# Reading a Nanobody Interface Through Its Mutations

The target is an ATP-binding cassette domain-containing protein from Pseudomonadota.

Target sequence: MAIEAAPDLESGSRPAASLVLRGLAVGPVGPLDLDVSAGEIVCLSGPSGAGKSRLLRAIADLDPHQGEVGLGDAGQQQMPGHRWRAQVMMLPAESQWWFDTVGEHFPAAPIDGLAALGLDAAAGGWEVARLSSGEKQRLALLRLLARRPQALLLDEPCANLDRKATGWVEALLRSRVRDARLPTLWVSHDPDQIARVADRHLCFDGGRLVVAR

Starting nanobody, numbered sequentially along the chain: QVQLVESGGGSVQAGGSLRLSCAASGQNFFINMVGWFRQAPGKEREGVAALILFENSDYYADSVKGRFTVSLDNAKNTVYLQMNSLKPEDTALYYCAAVIVPKNSTEWRRTTVYWGQGTQVTVSA

Computed backbone of the complex, before any changes:
Amino acid sequence: MAIEAAPDLESGSRPAASLVLRGLAVGPVGPLDLDVSAGEIVCLSGPSGAGKSRLLRAIADLDPHQGEVGLGDAGQQQMPGHRWRAQVMMLPAESQWWFDTVGEHFPAAPIDGLAALGLDAAAGGWEVARLSSGEKQRLALLRLLARRPQALLLDEPCANLDRKATGWVEALLRSRVRDARLPTLWVSHDPDQIARVADRHLCFDGGRLVVAR
Amino acid sequence: QVQLVESGGGSVQAGGSLRLSCAASGQNFFINMVGWFRQAPGKEREGVAALILFENSDYYADSVKGRFTVSLDNAKNTVYLQMNSLKPEDTALYYCAAVIVPKNSTEWRRTTVYWGQGTQVTVSA
């Protein structure tokens, strides 16, 4: 009888769902269909300018596009964009910070996941202006995860990281994707990373996505 | 080129309210992040409130939490700051700022921060 009501930010507690694209077209991309199962990591690769980031932005409902995007029973066009993005979140390659300290960007202290990403337990008190690009990238990931997304769109999440920190991020993401059964699109240019994290690997070819060899 | 134009500033008694607007005009851009900064005389500019669209997050300085609300009307490319229960220490020049990506960019990492000219808010005791 001691079941507590979940907080207002229950989007992360919803049942696991697939991310589904139908006839999705934006800029040089598509039209394309793609199903990303709950808990599945699909890596996307391809040349610069192929539209990888444009695809992620369209799925997050940040840019105009054609076609349909769904997460389980929820359709992107059936709700306002801010409600869609409360469930389907994008981690861009370059993070932005608004306040002076790290902790001001998080919903609660202590920040979950610092040790898993090789960050000092006191990182919440650090000044953003003194962070390295690698520290910013790891903290931006933790900031996004703290919002409890139900689907992940990752744009080169390890681009500014050395090999050791890349390993920490990969391990954390794989664990969180598995545990919360998050459908995940992961843009990467690193074939070794793709081999380590992907359940499937698709590559851009002339506006289409094809199975990578 | 993108221009940001603030309006809605003015003088108000403590406990009063103001609503600031920041209209973004120009062609061929997407907004990634938008928000408000303020600068009081003799002090450094500080962040007040922000919207980060990628993660659907809003952020507020501790000094304004519960009193200020930031919002964006995407159709009008206009950012608002609703300021309630104003205090004399809220007196400052308020700036909107936006992180903007050109629509014709194939690499969204090319971002530019644009600033408005500022609008004065004065709160008398």
């Amino acid at each position: 009888m001691a079941i507590e009501a979940a907080p207002d930010l229950e989007s992360g507690s919803r049942p696991a769902a697939s991310l589904v694209l139908r006839g999705l077209a934006v800029g040089p991309v598509g039209p394309l269909d793609l199903d990303v199962s709950a808990g599945e990591i699909v890596c996307l690769s391809g040349p610069s300018g192929a539209g990888k980031s444009r695809l992620l932005r369209a799925i997050a409902d940040l840019d105009p596009h054609q076609g349909e995007v769904g997460l389980g029973d929820a359709g992107q066009q059936q709700m306002p964009g801010h409600r869609w993005r409360a469930q389907v979140m994008m981690l861009p390659a370059e993070s932005q910070w608004w306040f002076d300290t790290v902790g001001e960007h998080f919903p609660a202290a202590p920040i979950d996941g610092l040790a898993a990403l090789g960050l000092d337990a006191a990182a919440g008190g650090w000044e953003v202006a003194r962070l390295s690009s690698g520290e910013k990238q790891r903290l931006a990931l933790l900031r996004l995860l703290a919002r409890r997304p139900q689907a992940l769109l990752l744009d080169e999440p390890c681009a500014n990281l050395d090999r050791k920190a890349t390993g920490w991020v990969e391990a954390l993401l794989r664990s969180r994707v598995r545990d919360a059964r998050l459908p995940t699109l992961w843009v990467s240019h690193d074939p070794d990373q793709i081999a380590r994290v992907a359940d499937r690997h698709l590559c851009f070819d002339g506006g289409r996505l094809v199975v990578a060899r | 080129q993108v221009q940001l134009v603030e309006s809605g500033g003015g003088s108000v008694q403590a406990g009063g309210s103001l609503r600031l607007s920041c209209a973004a005009s120009g062609q061929n851009f997407f907004i990634n992040m938008v928000g408000w900064f303020r600068q009081a005389p003799g002090k450094e500019r500080e962040g007040v409130a922000a919207l980060i669209l990628f993660e659907n997050s809003d952020y507020y300085a501790d000094s304004v939490k519960g009193r200020f609300t930031v919002s964006l009307d995407n159709a009008k490319n206009t950012v608002y700051l609703q300021m309630n229960s104003l205090k004399p220490e809220d007196t400052a020049l308020y700036y909107c700022a936006a992180v903007i990506v050109p629509k014709n960019s194939t690499e969204w990492r090319r971002t530019t921060v644009y600033w408005g000219q500022g609008t004065q808010v004065t709160v008398s005791a």

Structures and outcomes alike are computed: each result is a predicted shift in binding, and none has been measured.

## V101T

The first candidate carries one mutation in CDR3, V101T, and the calculation favors it. The contacts offer little explanation. Neither the binder's V101 nor its replacement T101 holds a steady contact with the target in the model. Threonine is close to valine in size but adds a hydroxyl group, so the change is mainly one of polarity. How that helps remains open. T101 joins the baseline.

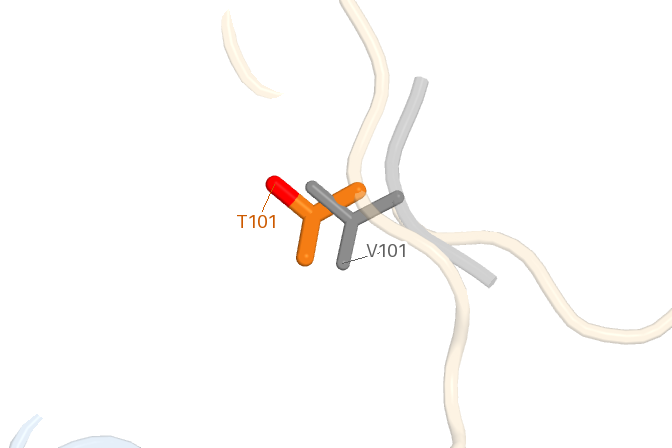
V101T in close-up, old side chain gray and new one orange, with no target residue close enough to be drawn. Each close-up shows one of several predicted models, with close polar atoms joined by dashes; the discussion ignores those that don't recur across predictions.

## G35R

This candidate places arginine at position 35, in CDR1, and is strongly disfavored by the calculation. In the baseline, G35 makes only slight contact with the target's W98. With R35 the model no longer settles on a dependable placement, so no new contacts can be read. A likely reason is bulk: glycine has no side chain, and arginine brings a long, charged one to a spot beside a large aromatic ring. The baseline keeps G35.

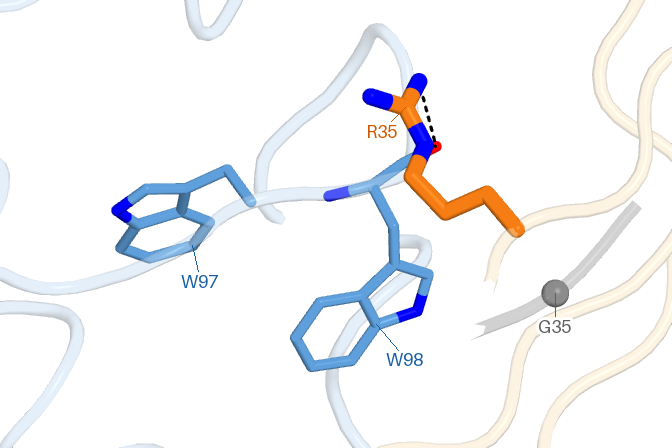
G35R in close-up, with the target's W97 and W98.

## N32D and V34A

Two CDR1 mutations arrive together here, and the modelled interface improves. In the baseline, N32 hydrogen-bonds to the target's R57; D32 forms a salt bridge with it instead. Position 34 touches W98 only lightly, as valine or as alanine. Elsewhere, T101 now packs against R57 and T111 hydrogen-bonds to E94 and Q96, while F30 loses its contact with R57. A negative charge facing a positive one plausibly contributes, but the pair was tested as a unit, so the gain can't be assigned to D32 alone. Both mutations enter the baseline.

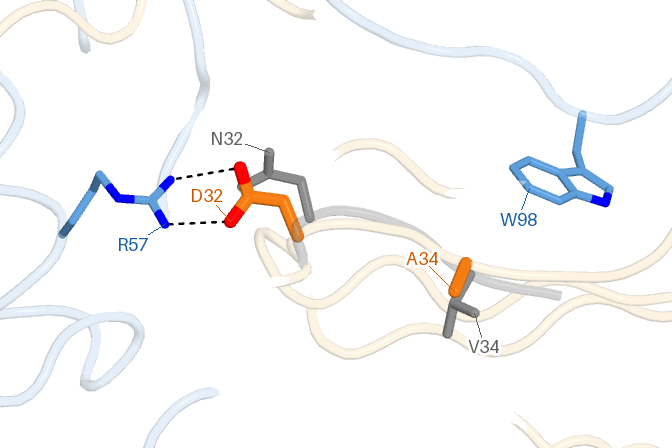
N32D and V34A in close-up, with the target's R57 and W98.

## N56L

N56L, in CDR2, is strongly disfavored by the calculation. The baseline's N56 uses its side chain to hydrogen-bond to the backbone of the target's H82, and it also packs against H82, R85 and A86. The model finds no reliable placement for the leucine version. Leucine is similar in size to asparagine but can't form hydrogen bonds through its side chain, which may be what this polar spot misses. N56 stays.

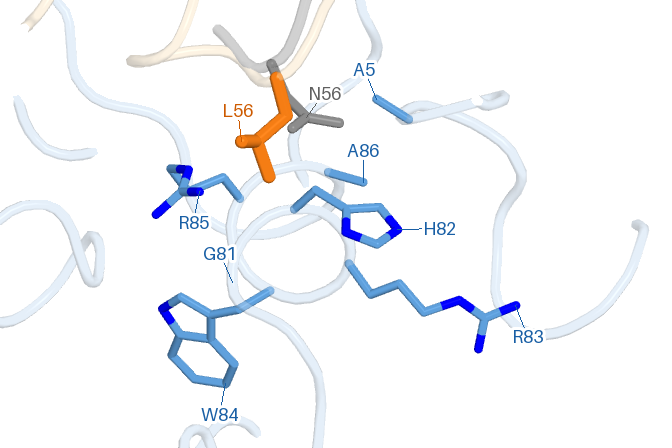
N56L in close-up, laid onto the earlier design's pose, with the target's A5, G81, H82, R83, W84, R85 and A86.

## G35N

Position 35 is tried again, now with asparagine, and the modelled interface deteriorates sharply. As with arginine, the model can't place the candidate with confidence. Asparagine is much smaller than arginine and carries no charge, so charge alone can't account for both results. What the two share is a polar side chain where glycine has none, which suggests there is little room beside W98. The baseline is unchanged.

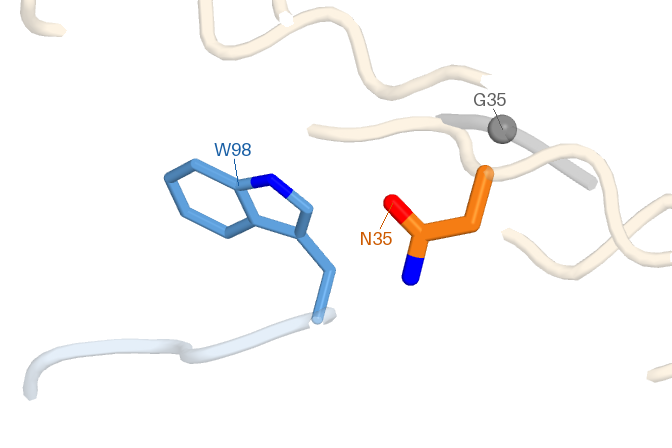
G35N in close-up, with the target's W98.

## F30W and F54K

This candidate pairs F30W in CDR1 with F54K in CDR2, and the calculation disfavors it strongly. In the baseline, F30 packs against the target's D63 and P64. F54 sits against L62, M90 and P92, and its backbone pairs with that of M90. No trustworthy pose emerges for the double mutant. Lysine's positive charge suits a largely nonpolar pocket poorly, which may matter here, though F30W could share the blame. Neither mutation is kept.

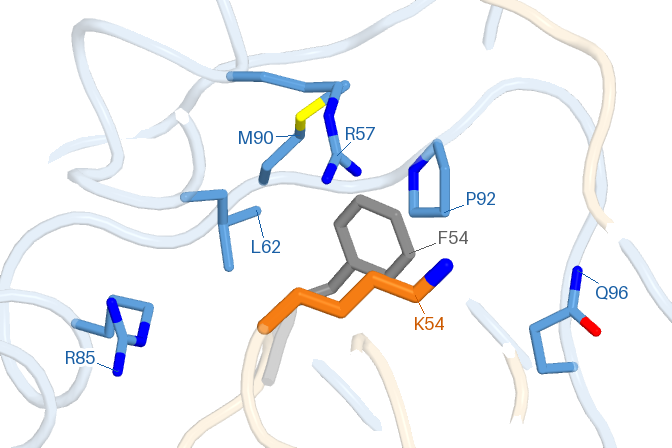
F54K in close-up, with the target's R57, L62, R85, M90, P92 and Q96.

## F54S, N56S and W108Y

Three mutations, two in CDR2 and one in CDR3, leave the prediction essentially level with the baseline. S54 gives up the packing on L62 and P92, but keeps the backbone pairing with M90 and adds a side-chain hydrogen bond to M90's backbone. S56 still hydrogen-bonds to the backbone of H82. Y108 contacts the target's S53 and R57, where W108 met S53 and P92. Hydrogen bonds from the small serines may offset some of the lost packing, but the separate effects are hidden in the total. The baseline stays as it was.

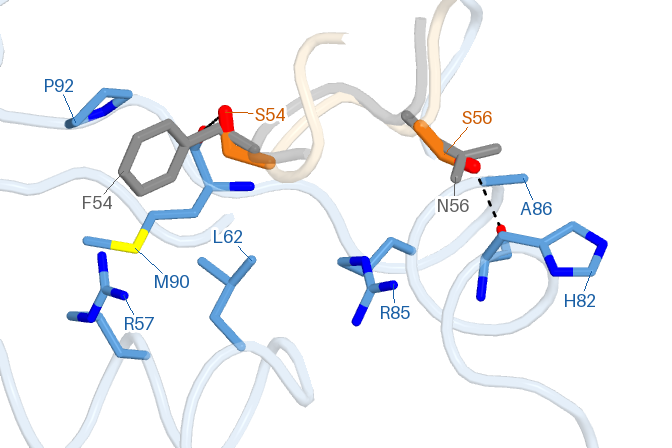
F54S and N56S in close-up, with the target's R57, L62, H82, R85, A86, M90 and P92.

## V113Y

V113Y, in CDR3, is favored by the calculation. V113 only grazes the target's Q96, whereas Y113 packs against W98 and hydrogen-bonds through its side chain to the backbone of W97. Some contacts disappear: Y59's hydrogen bond to the backbone of H105, W108's packing on S53, and T111's hydrogen bond to Q96. Tyrosine offers both an aromatic ring and a hydroxyl group, a sensible match for a tryptophan-rich stretch. As the only mutation, it earns the improvement, and Y113 joins the baseline.

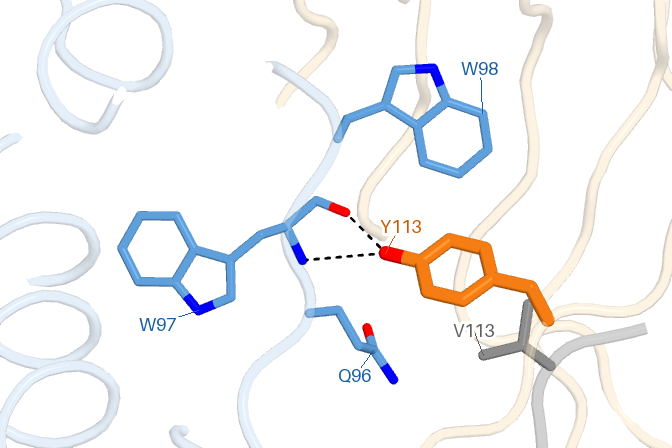
V113Y in close-up, with the target's Q96, W97 and W98.

## V99A

Trimming V99 to alanine, in CDR3, makes no real difference to the prediction. V99 packs against the target's Q96, and A99 scarcely reaches it. Other contacts reshuffle: F30 gains R54 and R57 but loses P64, while the backbone hydrogen bond from W36 to W98 disappears. Valine's extra bulk seems to add little here. The baseline keeps V99.

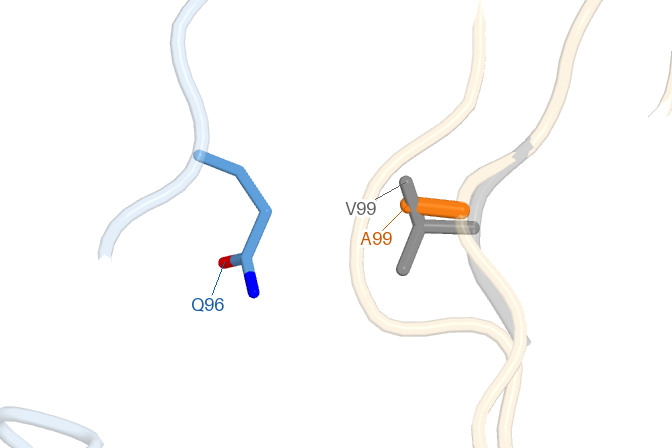
V99A in close-up, with the target's Q96.

## A50L and T111N

A50L in CDR2 and T111N in CDR3 together leave the modelled interface about where it was. L50 keeps A50's contact with the target's W98 and extends to F99, as a larger nonpolar side chain might. N111, however, loses both hydrogen bonds that T111 makes to E94, one from the backbone and one from the side chain, and packs on Q96 instead. A gain at one site may be hiding a loss at the other, but this candidate can't show it. Neither mutation is carried forward.

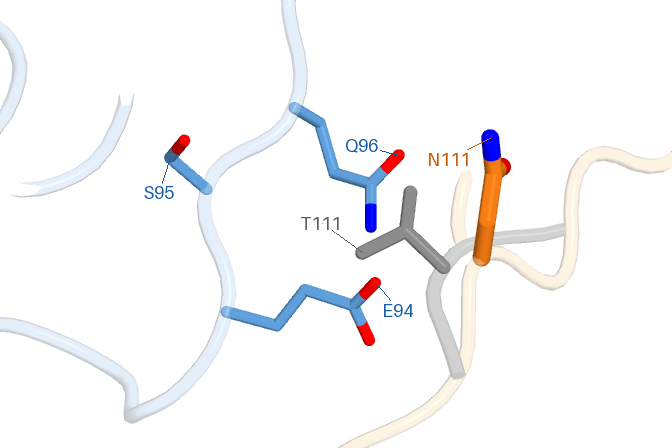
T111N in close-up, with the target's E94, S95 and Q96.

## F30L, L53N and T101V

This triple mutant is disfavored by the calculation, by a plain margin. L30 still packs against the target's D63 and P64, and N53 still reaches L62. The visible loss is at position 101, where T101 packs against R57 and V101 hardly meets it. That agrees with the earlier preference for threonine over valine, yet any of the three could be responsible. The baseline remains.

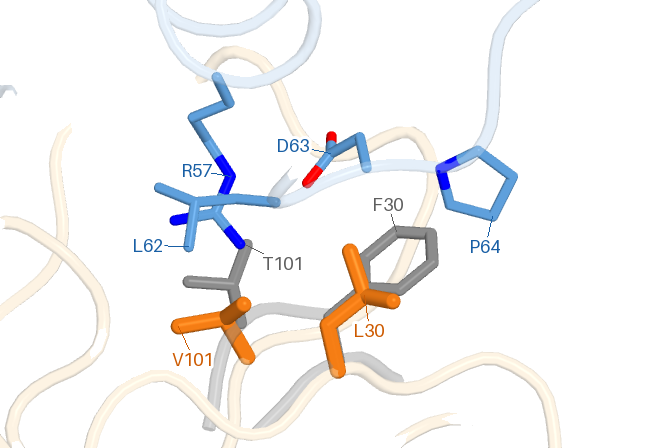
F30L and T101V in close-up, with the target's R57, L62, D63 and P64.

## D32E and A50N

With D32E in CDR1 and A50N in CDR2, the modelled interface deteriorates sharply. Glutamate keeps the negative charge, yet the salt bridge to the target's R57 is gone and only a faint contact remains. N50 still packs against W98. Glutamate's longer side chain may not suit the space that aspartate fills, but the polar N50 could also be at fault. The baseline keeps D32 and A50.

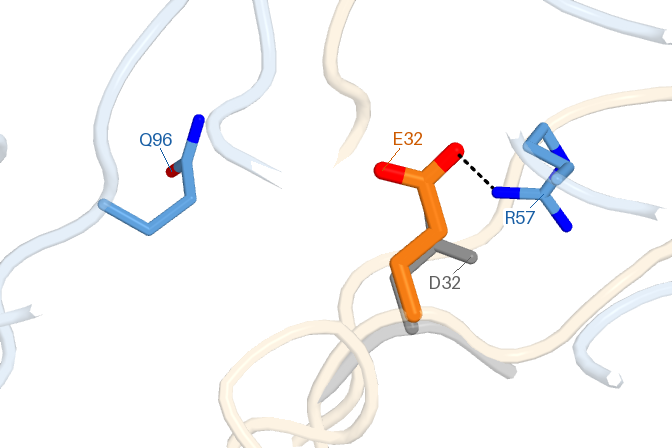
D32E in close-up, with the target's R57 and Q96.

## F30Y

F30Y, alone in CDR1, is neutral in the calculation. Both F30 and Y30 pack against the target's D63 and P64. The aromatic ring is preserved, and the added hydroxyl group brings no new recorded contact, which fits the flat result. F30 stays in the baseline.

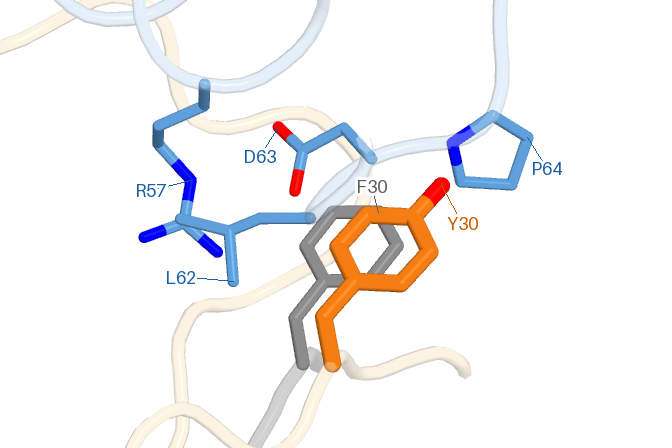
F30Y in close-up, with the target's R57, L62, D63 and P64.

## Y59S

Y59S, in CDR2, is favored by the calculation. Y59 packs against the target's F99 and H105; S59 keeps F99, drops H105 and hydrogen-bonds to R147. That bond replaces one previously made by S57, so it is not a clear net gain. A50 also picks up contact with F99. Perhaps a smaller side chain lets its neighbors settle better, but the contacts don't establish this. S59 enters the baseline.

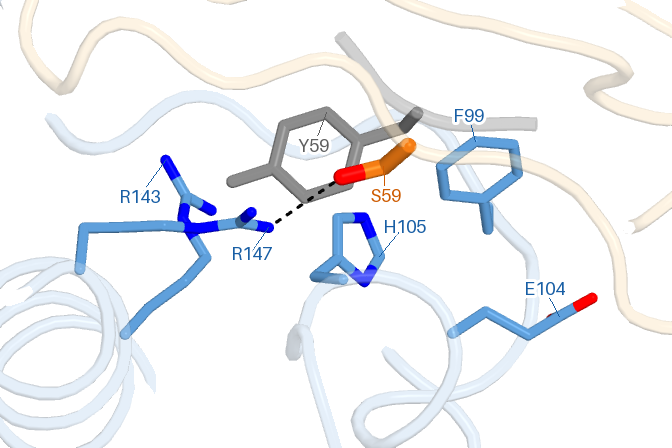
Y59S in close-up, with the target's F99, E104, H105, R143 and R147.

## D32N, A34P and S59N

Three mutations, two in CDR1 and one in CDR2, are strongly disfavored together. N32 has no steady contact, so the salt bridge to the target's R57 is lost. P34 no longer touches W98. N59 packs on W98 and F99 but gives up the hydrogen bond to R147. The backbone hydrogen bonds from W36 and A49 to W98 vanish too. Removing the negative charge opposite R57 probably hurts, though its share can't be separated out. The baseline holds.

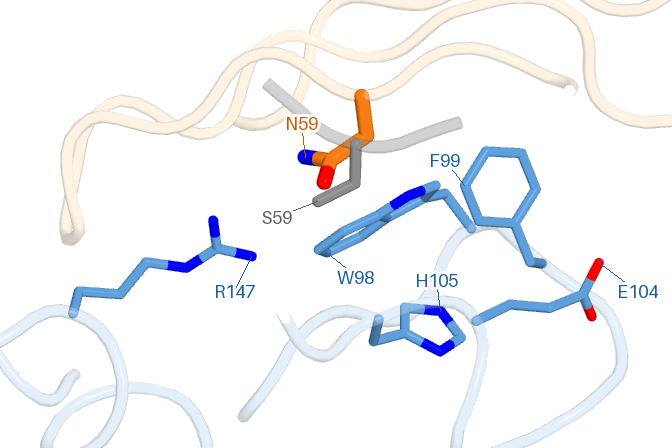
S59N in close-up, with the target's W98, F99, E104, H105 and R147.

## E55R and A97V

E55R in CDR2 and A97V in CDR3 produce a candidate that the calculation strongly disfavors. In the baseline, E55 forms a salt bridge with the target's R143, and A97 packs against W98. The model offers no dependable pose for the pair. Arginine facing arginine would swap attraction for repulsion, a likely problem, but A97V is not cleared. Neither is kept.

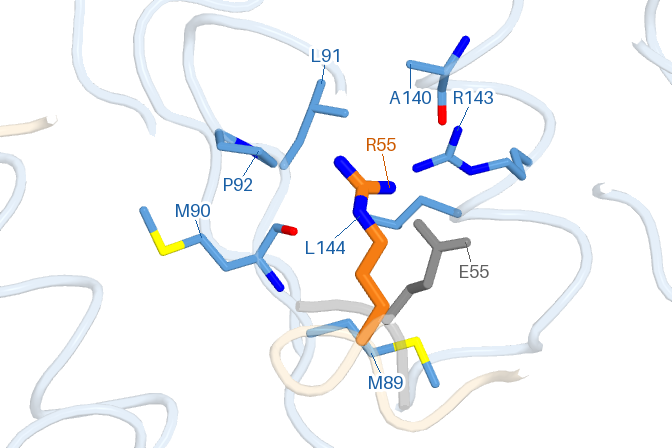
E55R in close-up, laid onto the earlier design's pose, with the target's M89, M90, L91, P92, A140, R143 and L144.

## F30Y, M33S and W108L

F30Y returns with a CDR1 partner, M33S, and a CDR3 partner, W108L, and the modelled interface improves. Y30 keeps D63 and P64. S33 retains M33's contacts with the target's Q96 and W98 and adds a hydrogen bond to W98. Position 108 has no steady contact before or after. I52 and V99 now reach W98, and T111 hydrogen-bonds to E94, while W36 and A49 lose backbone hydrogen bonds to W98 and S59 loses R147. Serine's added polarity may help, but the three mutations share the credit. All three join the baseline.

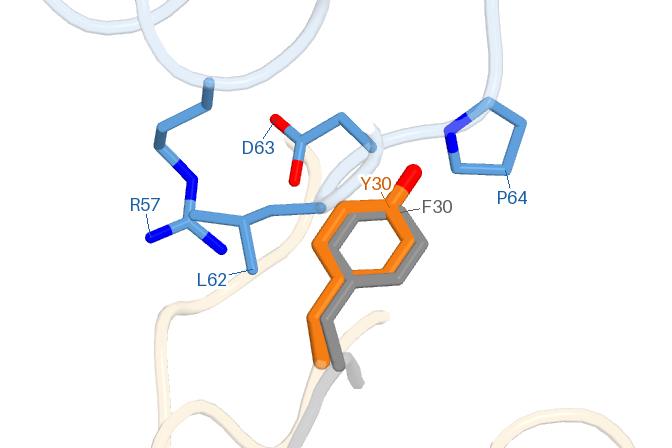
F30Y in close-up, with the target's R57, L62, D63 and P64.

## The best design

This last baseline is the best design overall, and the calculation favors it by a large margin over the starting nanobody. It combines F30Y, N32D, M33S, V34A, Y59S, V101T, W108L and V113Y, and the model places it confidently.

Final sequence: QVQLVESGGGSVQAGGSLRLSCAASGQNFYIDSAGWFRQAPGKEREGVAALILFENSDSYADSVKGRFTVSLDNAKNTVYLQMNSLKPEDTALYYCAAVITPKNSTELRRTTYYWGQGTQVTVSA

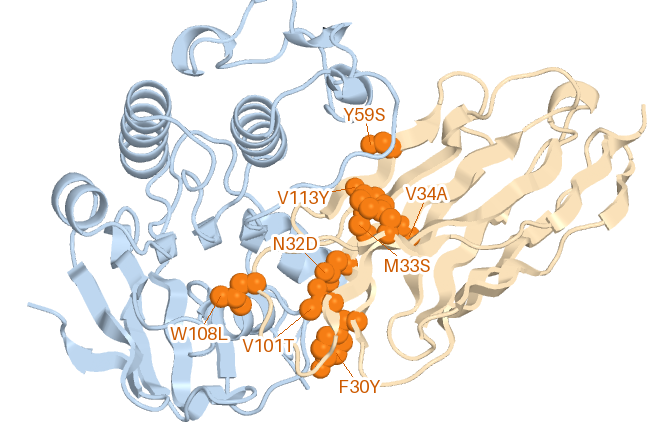
The whole final complex, target pale blue and binder pale orange, with side chains that differ from the start shown as orange spheres.

## What this target wants from a binder

The predictions favor a binder that wraps around W98 and answers the arginines nearby. Around W98, position 113 wants tyrosine, the clearest single gain in contacts. Position 35 should stay glycine, since both replacements failed alone. Position 50 seems to accept nonpolar side chains; asparagine appeared only in a failed pair.

For the arginines, the predictions favor aspartate at 32, facing R57, and glutamate at 55, facing R143. Glutamate or asparagine at 32 and arginine at 55 all fared badly, though always with partners. The binder's R109 meets the opposite need, forming a salt bridge with the target's E156, but it was never varied.

At 56, keep a side chain that can hydrogen-bond to the backbone of H82: asparagine works, serine was tolerated in a group, and leucine failed alone. At 54, phenylalanine suits the nonpolar patch of L62, M90 and P92. Serine was tolerated there in a group, while lysine is a suspect in a failed pair.

Small or polar can beat large: serine is preferred to tyrosine at 59, and threonine to valine at 101, though the contacts explain neither fully. Position 30 accepts phenylalanine or tyrosine, and 99 tolerates trimming. Avoid adding bulk beside W98 at position 35, placing positive charge opposite the target's arginines, or crediting one mutation with what a group achieved.